# Interface substitutions in a minibinder against a DUF1232 domain-containing protein

The starting design was a three-helix minibinder of 71 residues, modelled against a largely helical surface of a DUF1232 domain-containing protein from Alcaligenaceae. Binding was never measured; all structures and outcomes described here were computed predictions.

Target sequence: MFSRNKSKVNNEASDTEYANSFKKIGSRLGKPLLEKGLTLYYALRSPKTPKWAKRVIYGALAYLFLPIDAIPDLLPGVGFTDDLSVVAGALVTIAAYITPEIKQKARDSMFKWFPKYKD

Starting design: GLKEIKKEATQFADNLADNGIDNVKERIKKVIKFLEKLIKKVDKEEDSEEAKSFKKFLKFQLKILKEPANQ

Predicted starting complex, target first:
């Protein structure tokens, strides 16, 4: 678990790993919620986002990527939380650090990874 | 309903990002005020287990935001 190479292990997975994870859940989330999830992802990558906010984002993204069948047995109470609640709560919490650039990156990735969401 | 309150929260974040205010401390103050209002709306809307969980989550986030080290 401990790693001295924090920049490569601890803070961010490759874009390929996140793209695959978002592709697995994209139909479950739908277009509006997928865009907001990607907004969280790009806020996580922003150097201006402080550690406490990155921890909030990590928690939200982890929730989104977990299979629903695995959650109720391990985390009592999480079964009463839905994707909208997690995304909405995380977005509001870190809203001070969301910029138009971050939003544009989220839209670009959504259209790149899910071309059917383009107009 | 509770779904609309959650959607209002996402809309707030979206609007704040585009509103032209660059000062992070001012943006955090707006977030704190919005969270306080949102918690009150959840309290008024329904008393379900889902609403209680969402409110608990929001209150935890509000506590984090009010810590001096995070402003």
């Amino acid at each position: 678990m401990f790693s001295r190479n924090k920049s490569k292990v601890n803070n961010e997975a490759s874009d390929t790993e996140y793209a695959n994870s978002f592709k697995k859940i994209g139909s479950r989330l739908g277009k509006p919620l997928l865009e907001k999830g990607l907004t969280l992802y790009y806020a996580l990558r922003s150097p201006k986002t402080p550690k406490w906010a990155k921890r909030v984002i990590y928690g939200a993204l982890a929730y989104l990527f977990l299979p629903i069948d695995a959650i109720p047995d391990l985390l009592p109470g999480v079964g009463f939380t839905d994707d909208l609640s997690v995304v909405a709560g995380a977005l509001v919490t870190i809203a001070a650090y969301i910029t138009p650039e971050i939003k544009q990156k989220a839209r670009d990735s959504m259209f790149k990874w899910f071309p059917k969401y383009k107009d | 309903g509770l779904k609309e309150i959650k959607k209002e929260a996402t809309q707030f974040a979206d609007n704040l990002a585009d509103n032209g205010i660059d000062n992070v401390k001012e943006r955090i103050k707006k977030v704190i005020k919005f969270l306080e209002k949102l918690i009150k709306k959840v309290d008024k809307e329904e008393d379900s287990e889902e609403a209680k969980s969402f409110k608990k989550f929001l209150k935890f986030q509000l506590k984090i935001l009010k810590e001096p080290a995070n402003q």

Binder helix 1 ran along the target from Asp82 to Lys103. It formed salt bridges at both ends of this stretch, from its Lys6 to target Asp82 and from its Asp14 and Asp18 to target Lys103, with mostly nonpolar contacts between them. In helix 2, binder Val31, Phe34 and Leu35 gathered around target Val92, while binder Arg27 reached the target backbone. Helix 3 laid Phe54, Phe57 and Gln61 against target Ser85, Gly89 and Thr93, respectively, and ended beside target Trp52.

Each trial made a substitution in the current lead, which was initially the starting design.

## Helices 1 and 2 opposite target Ala88 to Lys103

Following A9G in trial 1, the complex was predicted to be less stable. Binder Ala9, in helix 1, had only grazed target Ala88 and Val92, and glycine retained just the marginal contact with Val92. So small a change at the interface suggested that part of the cost came from glycine's low helix propensity.

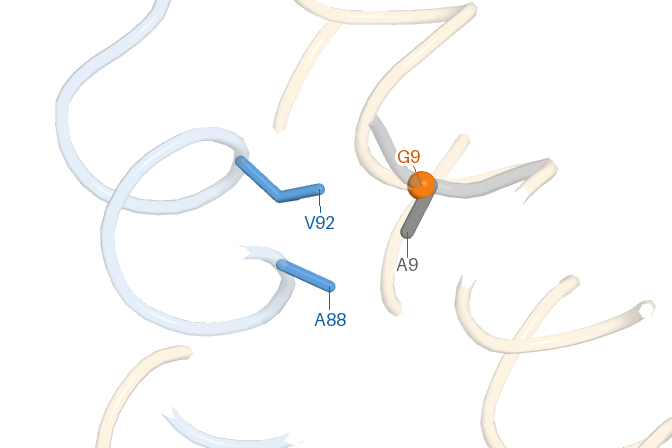
A9G beside target Ala88 and Val92, with the old side chain in gray, the new in orange and target residues in blue. In every panel, a dashed line is a polar contact in that particular model; the text follows the consensus of the predictions, so the two can differ.

After R27K in trial 2, the binder was expected to bind far more loosely. Arg27 of binder helix 2 had rested against target Ala96 and hydrogen-bonded to the backbone of Ala96 and Ile98. Lysine kept the charge and the Ala96 contact but lost the hydrogen bonds. Arginine's branched guanidinium group probably suited the carbonyls at the end of this target helix better than an amine did.

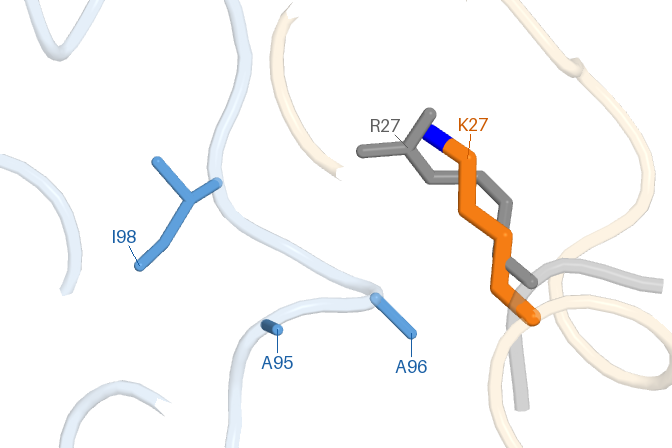
R27K with target Ala95, Ala96 and Ile98.

Grafting A17W onto the current lead in trial 3 greatly loosened its predicted grip. Binder Ala17, in helix 1, had nestled against target Ile98, Thr99 and Lys103. Tryptophan contacted Pro100 in place of Lys103, and the salt bridge from binder Asp14 to that lysine disappeared. The indole was apparently too large to fit without disturbing its neighbors.

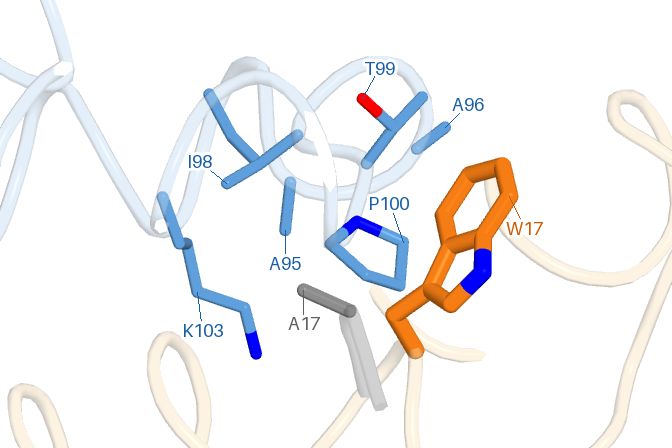
A17W with target Ile98, Thr99, Pro100 and Lys103.

When A17V was applied in trial 4, contact with the target was predicted to weaken sharply. The variant could not be placed reliably, so its contacts offered no explanation. Taken with the tryptophan result, this suggested that binder position 17 had little room beyond a methyl group, although valine's β-branching may also have strained the helix.

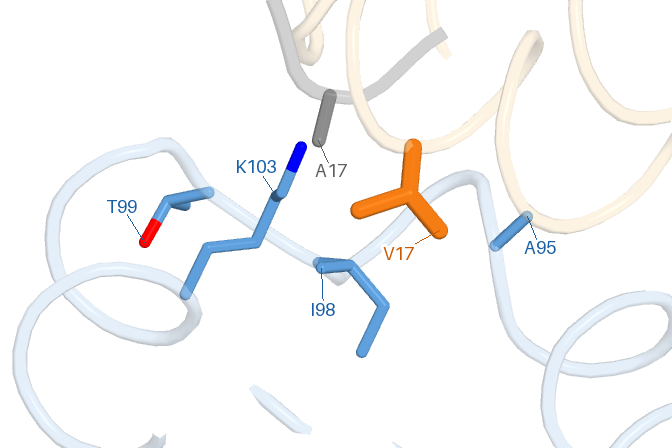
A17V with target Ala95, Ile98, Thr99 and Lys103.

## The target face bearing Ser85, Leu91 and Ala95

Following K6R in trial 5, the modelled complex was about equally stable. At this helix 1 position, arginine reproduced lysine's salt bridge to target Asp82, its contacts with Leu84 and Ser85, and its hydrogen bond to Ser85. Either long, cationic side chain seemed adequate, and the current lead kept Lys6.

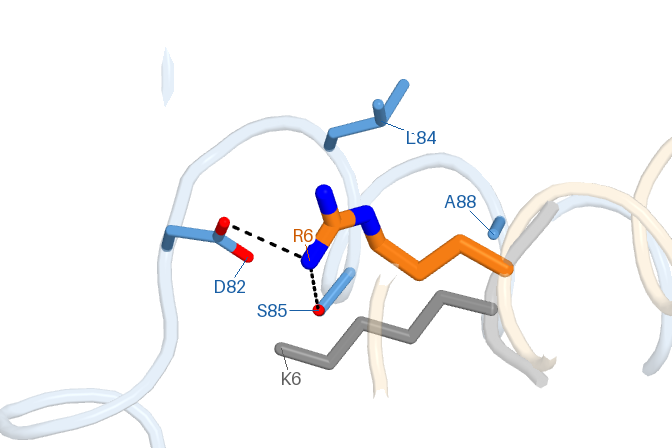
K6R with target Asp82, Leu84 and Ser85.

After L16F in trial 6, predicted binding was much looser. Both side chains met target Ala95, but farther along helix 1, binder Lys6 lost its contact with target Leu84 and its hydrogen bond to Ser85, and binder Thr10 left target Leu91. Contacts gained elsewhere did not compensate. The bulkier ring may have altered how the helix was seated.

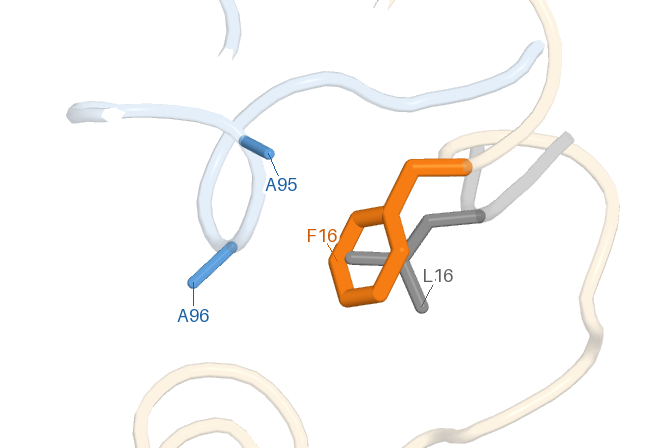
L16F with target Ala95 and Ala96.

Introducing F54Y into the current lead in trial 7 loosened its computed hold on the target. Phe54 of binder helix 3 had lain against target Ser85, whereas tyrosine only brushed Ser85 and Thr81. The added hydroxyl gained no hydrogen bond to the target and probably kept the ring from settling as closely.

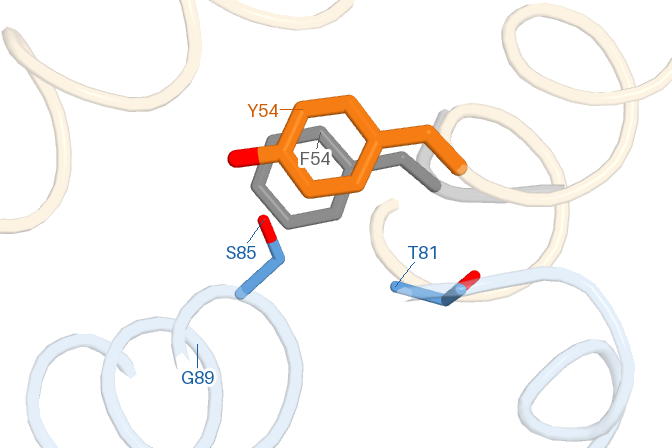
F54Y with target Thr81, Ser85 and Gly89.

When A13E was applied in trial 8, the modelled association weakened greatly. Glutamate preserved alanine's contact with target Leu91 and added a salt bridge to target Lys103. Elsewhere in helix 1, however, binder Asp14 lost its backbone hydrogen bond to that lysine, and binder Lys6 and Thr10 parted from target Leu84 and Leu91, respectively. The new ion pair apparently could not repay the cost of fitting a larger, charged group beside a nonpolar surface.

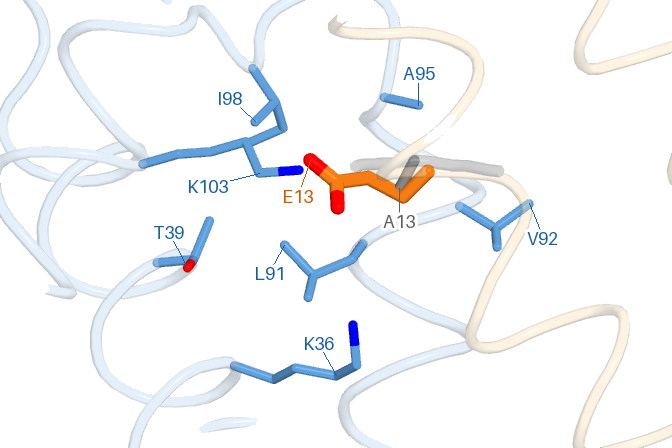
A13E with target Lys36, Leu91, Ala95 and Lys103.

## Around target Lys36, Leu84 and Ala96

Following T10I in trial 9, the complex was predicted to be more stable. Binder Thr10, in helix 1, had contacted target Ala88 and Leu91; isoleucine kept both and also reached target Lys36. Exchanging a hydroxyl for hydrocarbon likely gave a better match to this patch, to which the lysine's aliphatic stem could contribute. In helix 3, binder Lys56 and Phe57 gained contacts with target Gly77 and Phe80, respectively, while binder Gln61 lost its hydrogen bond to target Thr93. The T10I variant became the current lead.

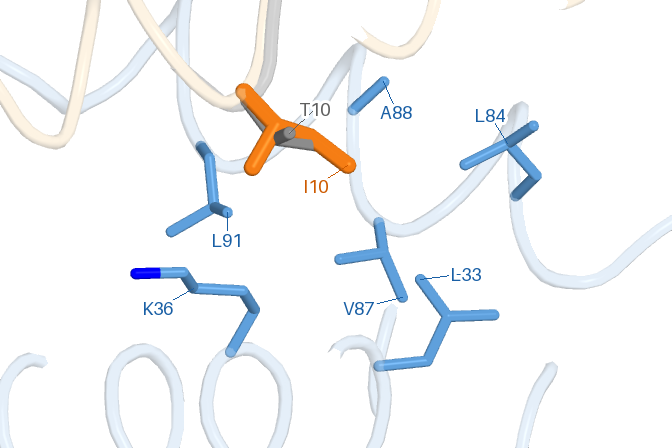
T10I with target Lys36, Ala88 and Leu91.

After K3R in trial 10, the binder was expected to bind much as before. Near the start of helix 1, either side chain only skimmed target Leu84, consistent with a peripheral position. Some helix 3 contacts with the target loop from Leu75 to Gly77 lapsed without evident cost. The substitution was not carried forward.

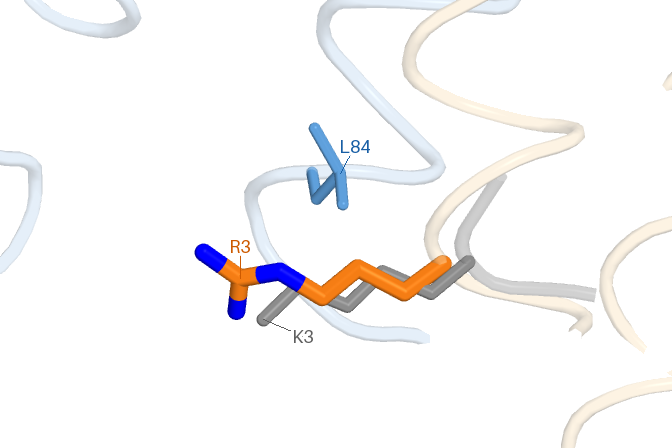
K3R with target Leu84.

Grafting R27L onto the current lead in trial 11 severely loosened its predicted grip. No dependable binding arrangement emerged. A leucine side chain cannot donate the hydrogen bonds that binder Arg27 made to the backbone of target Ala96 and Ile98, so their loss was a plausible cause, as it had been with lysine.

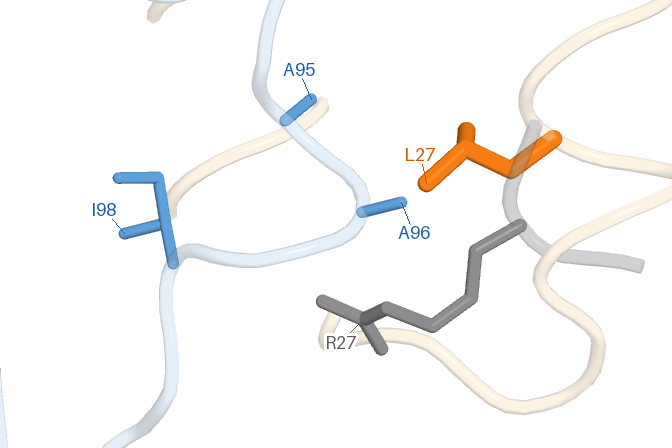
R27L with target Ala95, Ala96 and Ile98.

When D14W was applied in trial 12, the computed strength of binding persisted essentially unchanged. Binder Asp14 had formed salt bridges from helix 1 to target Lys36 and Lys103. Tryptophan gave these up but kept the backbone hydrogen bond to Lys103 and spread across target Glu35, Lys36, Thr39 and Lys103. Broader packing seemed to offset the lost charge pairing, and the current lead retained Asp14.

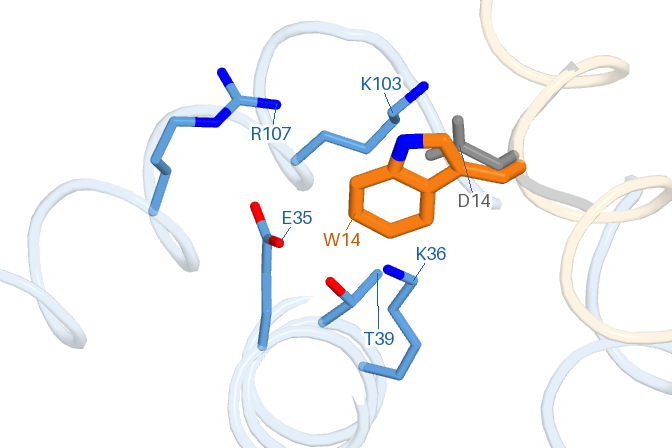
D14W with target Glu35, Lys36, Thr39 and Lys103.

Following R27Y in trial 13, the predicted complex was far less stable. The binder's placement was too uncertain for contacts to be assigned. Cationic, aliphatic and aromatic replacements had all fared poorly at binder position 27, which pointed to a need for arginine's particular reach and hydrogen-bonding geometry.

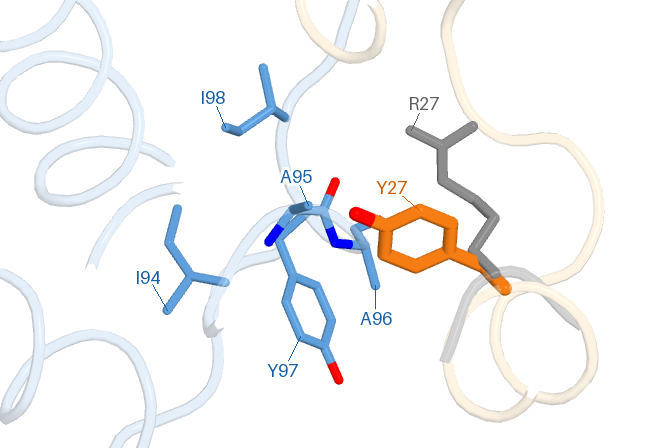
R27Y, with the variant laid onto the earlier design's pose, beside target Ala96, Tyr97 and Ile98.

After I10Y in trial 14, the binder was predicted to bind much more loosely. Tyrosine maintained isoleucine's contacts with target Lys36, Ala88 and Leu91, added Leu84 and Val87, and hydrogen-bonded to the Leu84 backbone. These richer contacts did not explain the result. One possibility was that a site suited to a medium aliphatic group accommodated the ring only with strain.

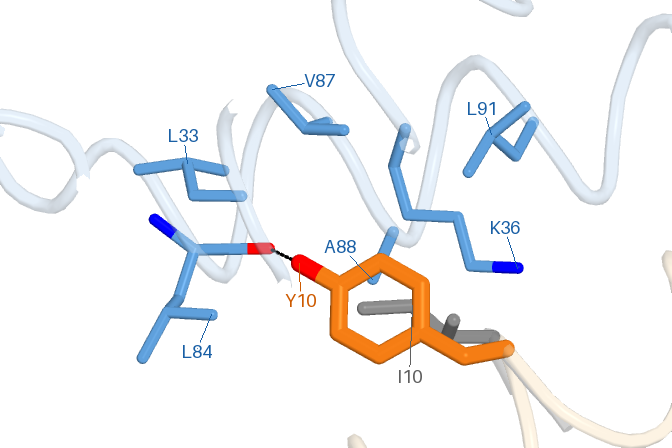
I10Y with target Lys36, Leu84, Val87, Ala88 and Leu91.

## Helix 3 and the middle of helix 1

Introducing F57M into the current lead in trial 15 left its modelled grip about the same. Phe57 of binder helix 3 had touched target Leu75, Phe80 and Gly89, whereas methionine lay against target Ser85. Binder Gln61 meanwhile met target Gly89 and recovered its hydrogen bond to Thr93, which may have balanced the lost loop contacts. The current lead kept Phe57.

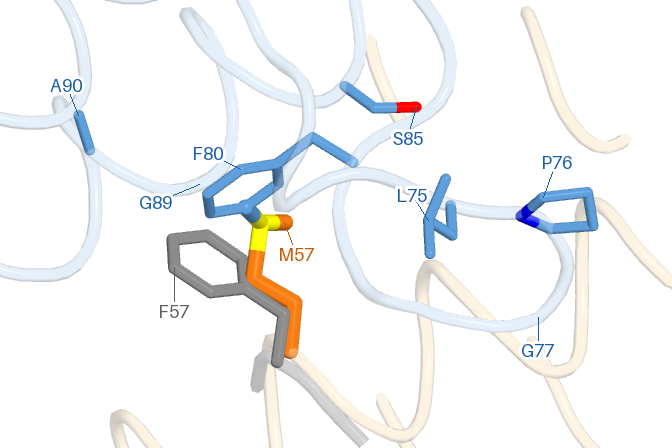
F57M with target Leu75, Phe80, Ser85 and Gly89.

When A13W was applied in trial 16, contact with the target was expected to weaken substantially. Binder Ala13 had faced target Leu91, but the binder shifted, leaving tryptophan against target Ser85, Ala88 and Gly89 with a hydrogen bond to the Ser85 backbone. Binder Lys6 lost its own hydrogen bond to that serine, and binder Ile10 left target Lys36. As with glutamate, the original site appeared too confined for the larger residue.

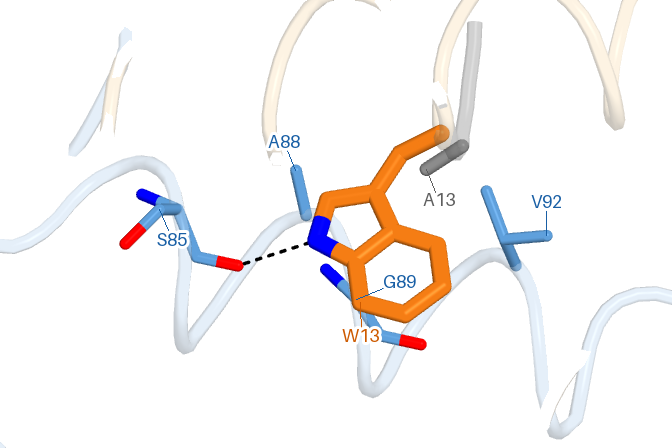
A13W, with the old binder laid onto the new pose, beside target Ser85, Ala88, Gly89 and Val92.

Following F60L in trial 17, the computed stability of the complex was about the same. Binder Phe60, in helix 3, had leaned on target Pro76, while leucine found no lasting partner on the target. That loop contact seemed to contribute little, and the substitution was not retained.

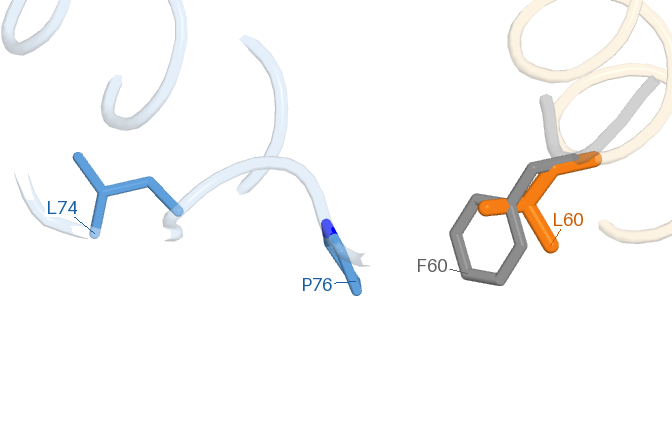
F60L with target Leu74 and Pro76.

After Q61G in trial 18, the binder was predicted to bind more tightly. In the current lead, Gln61 of helix 3 had abutted target Thr93 without hydrogen-bonding to it, and glycine scarcely reached that residue. Binder Ala9 and Phe12 gained contacts with target Val92, as did binder Phe54 with target Ala88, while binder Val31 and Asn70 left target Val92 and Trp52, respectively. Removing the side chain may have let the helices settle more favorably, although the Phe12 contact had also appeared in poorer variants. Q61G was carried forward.

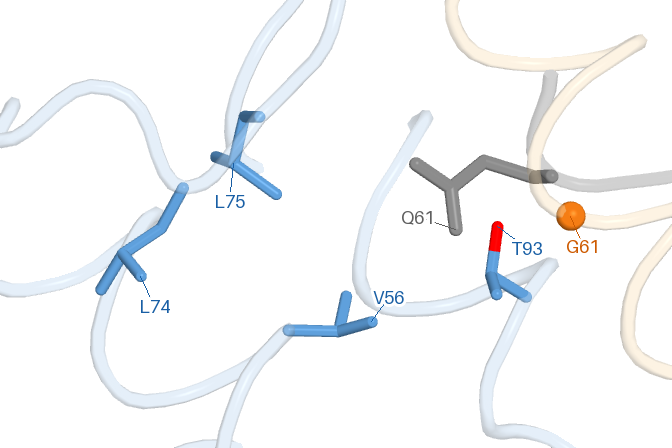
Q61G with target Val56, Leu74, Leu75 and Thr93.

## The interface as a whole

The best design overall was T10I/Q61G. It was predicted to bind far better than the starting design, and its interface was modelled with confidence.

Final design: GLKEIKKEAIQFADNLADNGIDNVKERIKKVIKFLEKLIKKVDKEEDSEEAKSFKKFLKFGLKILKEPANQ

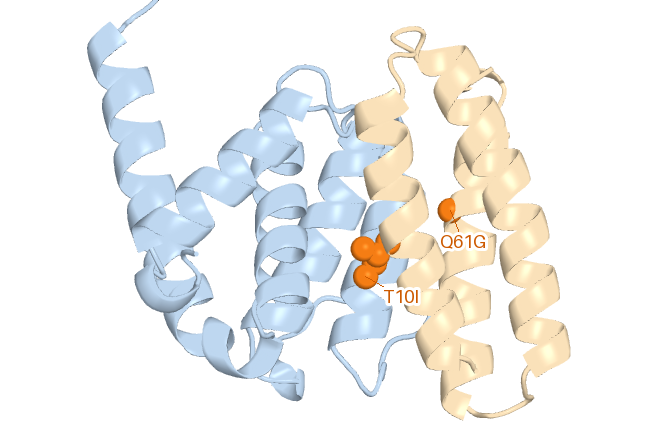
The final complex, with the target in pale blue, the binder in pale orange and the T10I/Q61G substitutions as orange spheres.

The predictions favored a close, mostly nonpolar fit along the target helix from Leu84 to Ala96, flanked by polar anchors. On the binder, this meant isoleucine at position 10 against target Lys36, Ala88 and Leu91, alanine at positions 9, 13 and 17, leucine at 16 and phenylalanine at 54. Glycine was preferred to glutamine at position 61, opposite target Thr93. The anchors were arginine at position 27, bonded to the backbone of target Ala96 and Ile98, and either lysine or arginine at position 6, paired with target Asp82.

Binder positions 3, 14, 57 and 60 tolerated the replacements tried. The contacts of binder Phe34 and Leu35 with target Val92, and of binder Ile64 and Leu65 with target Trp52, remained in the final design but were not tested. The predictions disfavored replacing binder Arg27, enlarging positions 13 or 17, placing aromatic rings at 10 or 16, adding a hydroxyl at 54 and using glycine at 9. An extra salt bridge or hydrogen bond did not rescue a side chain that appeared too large for its site.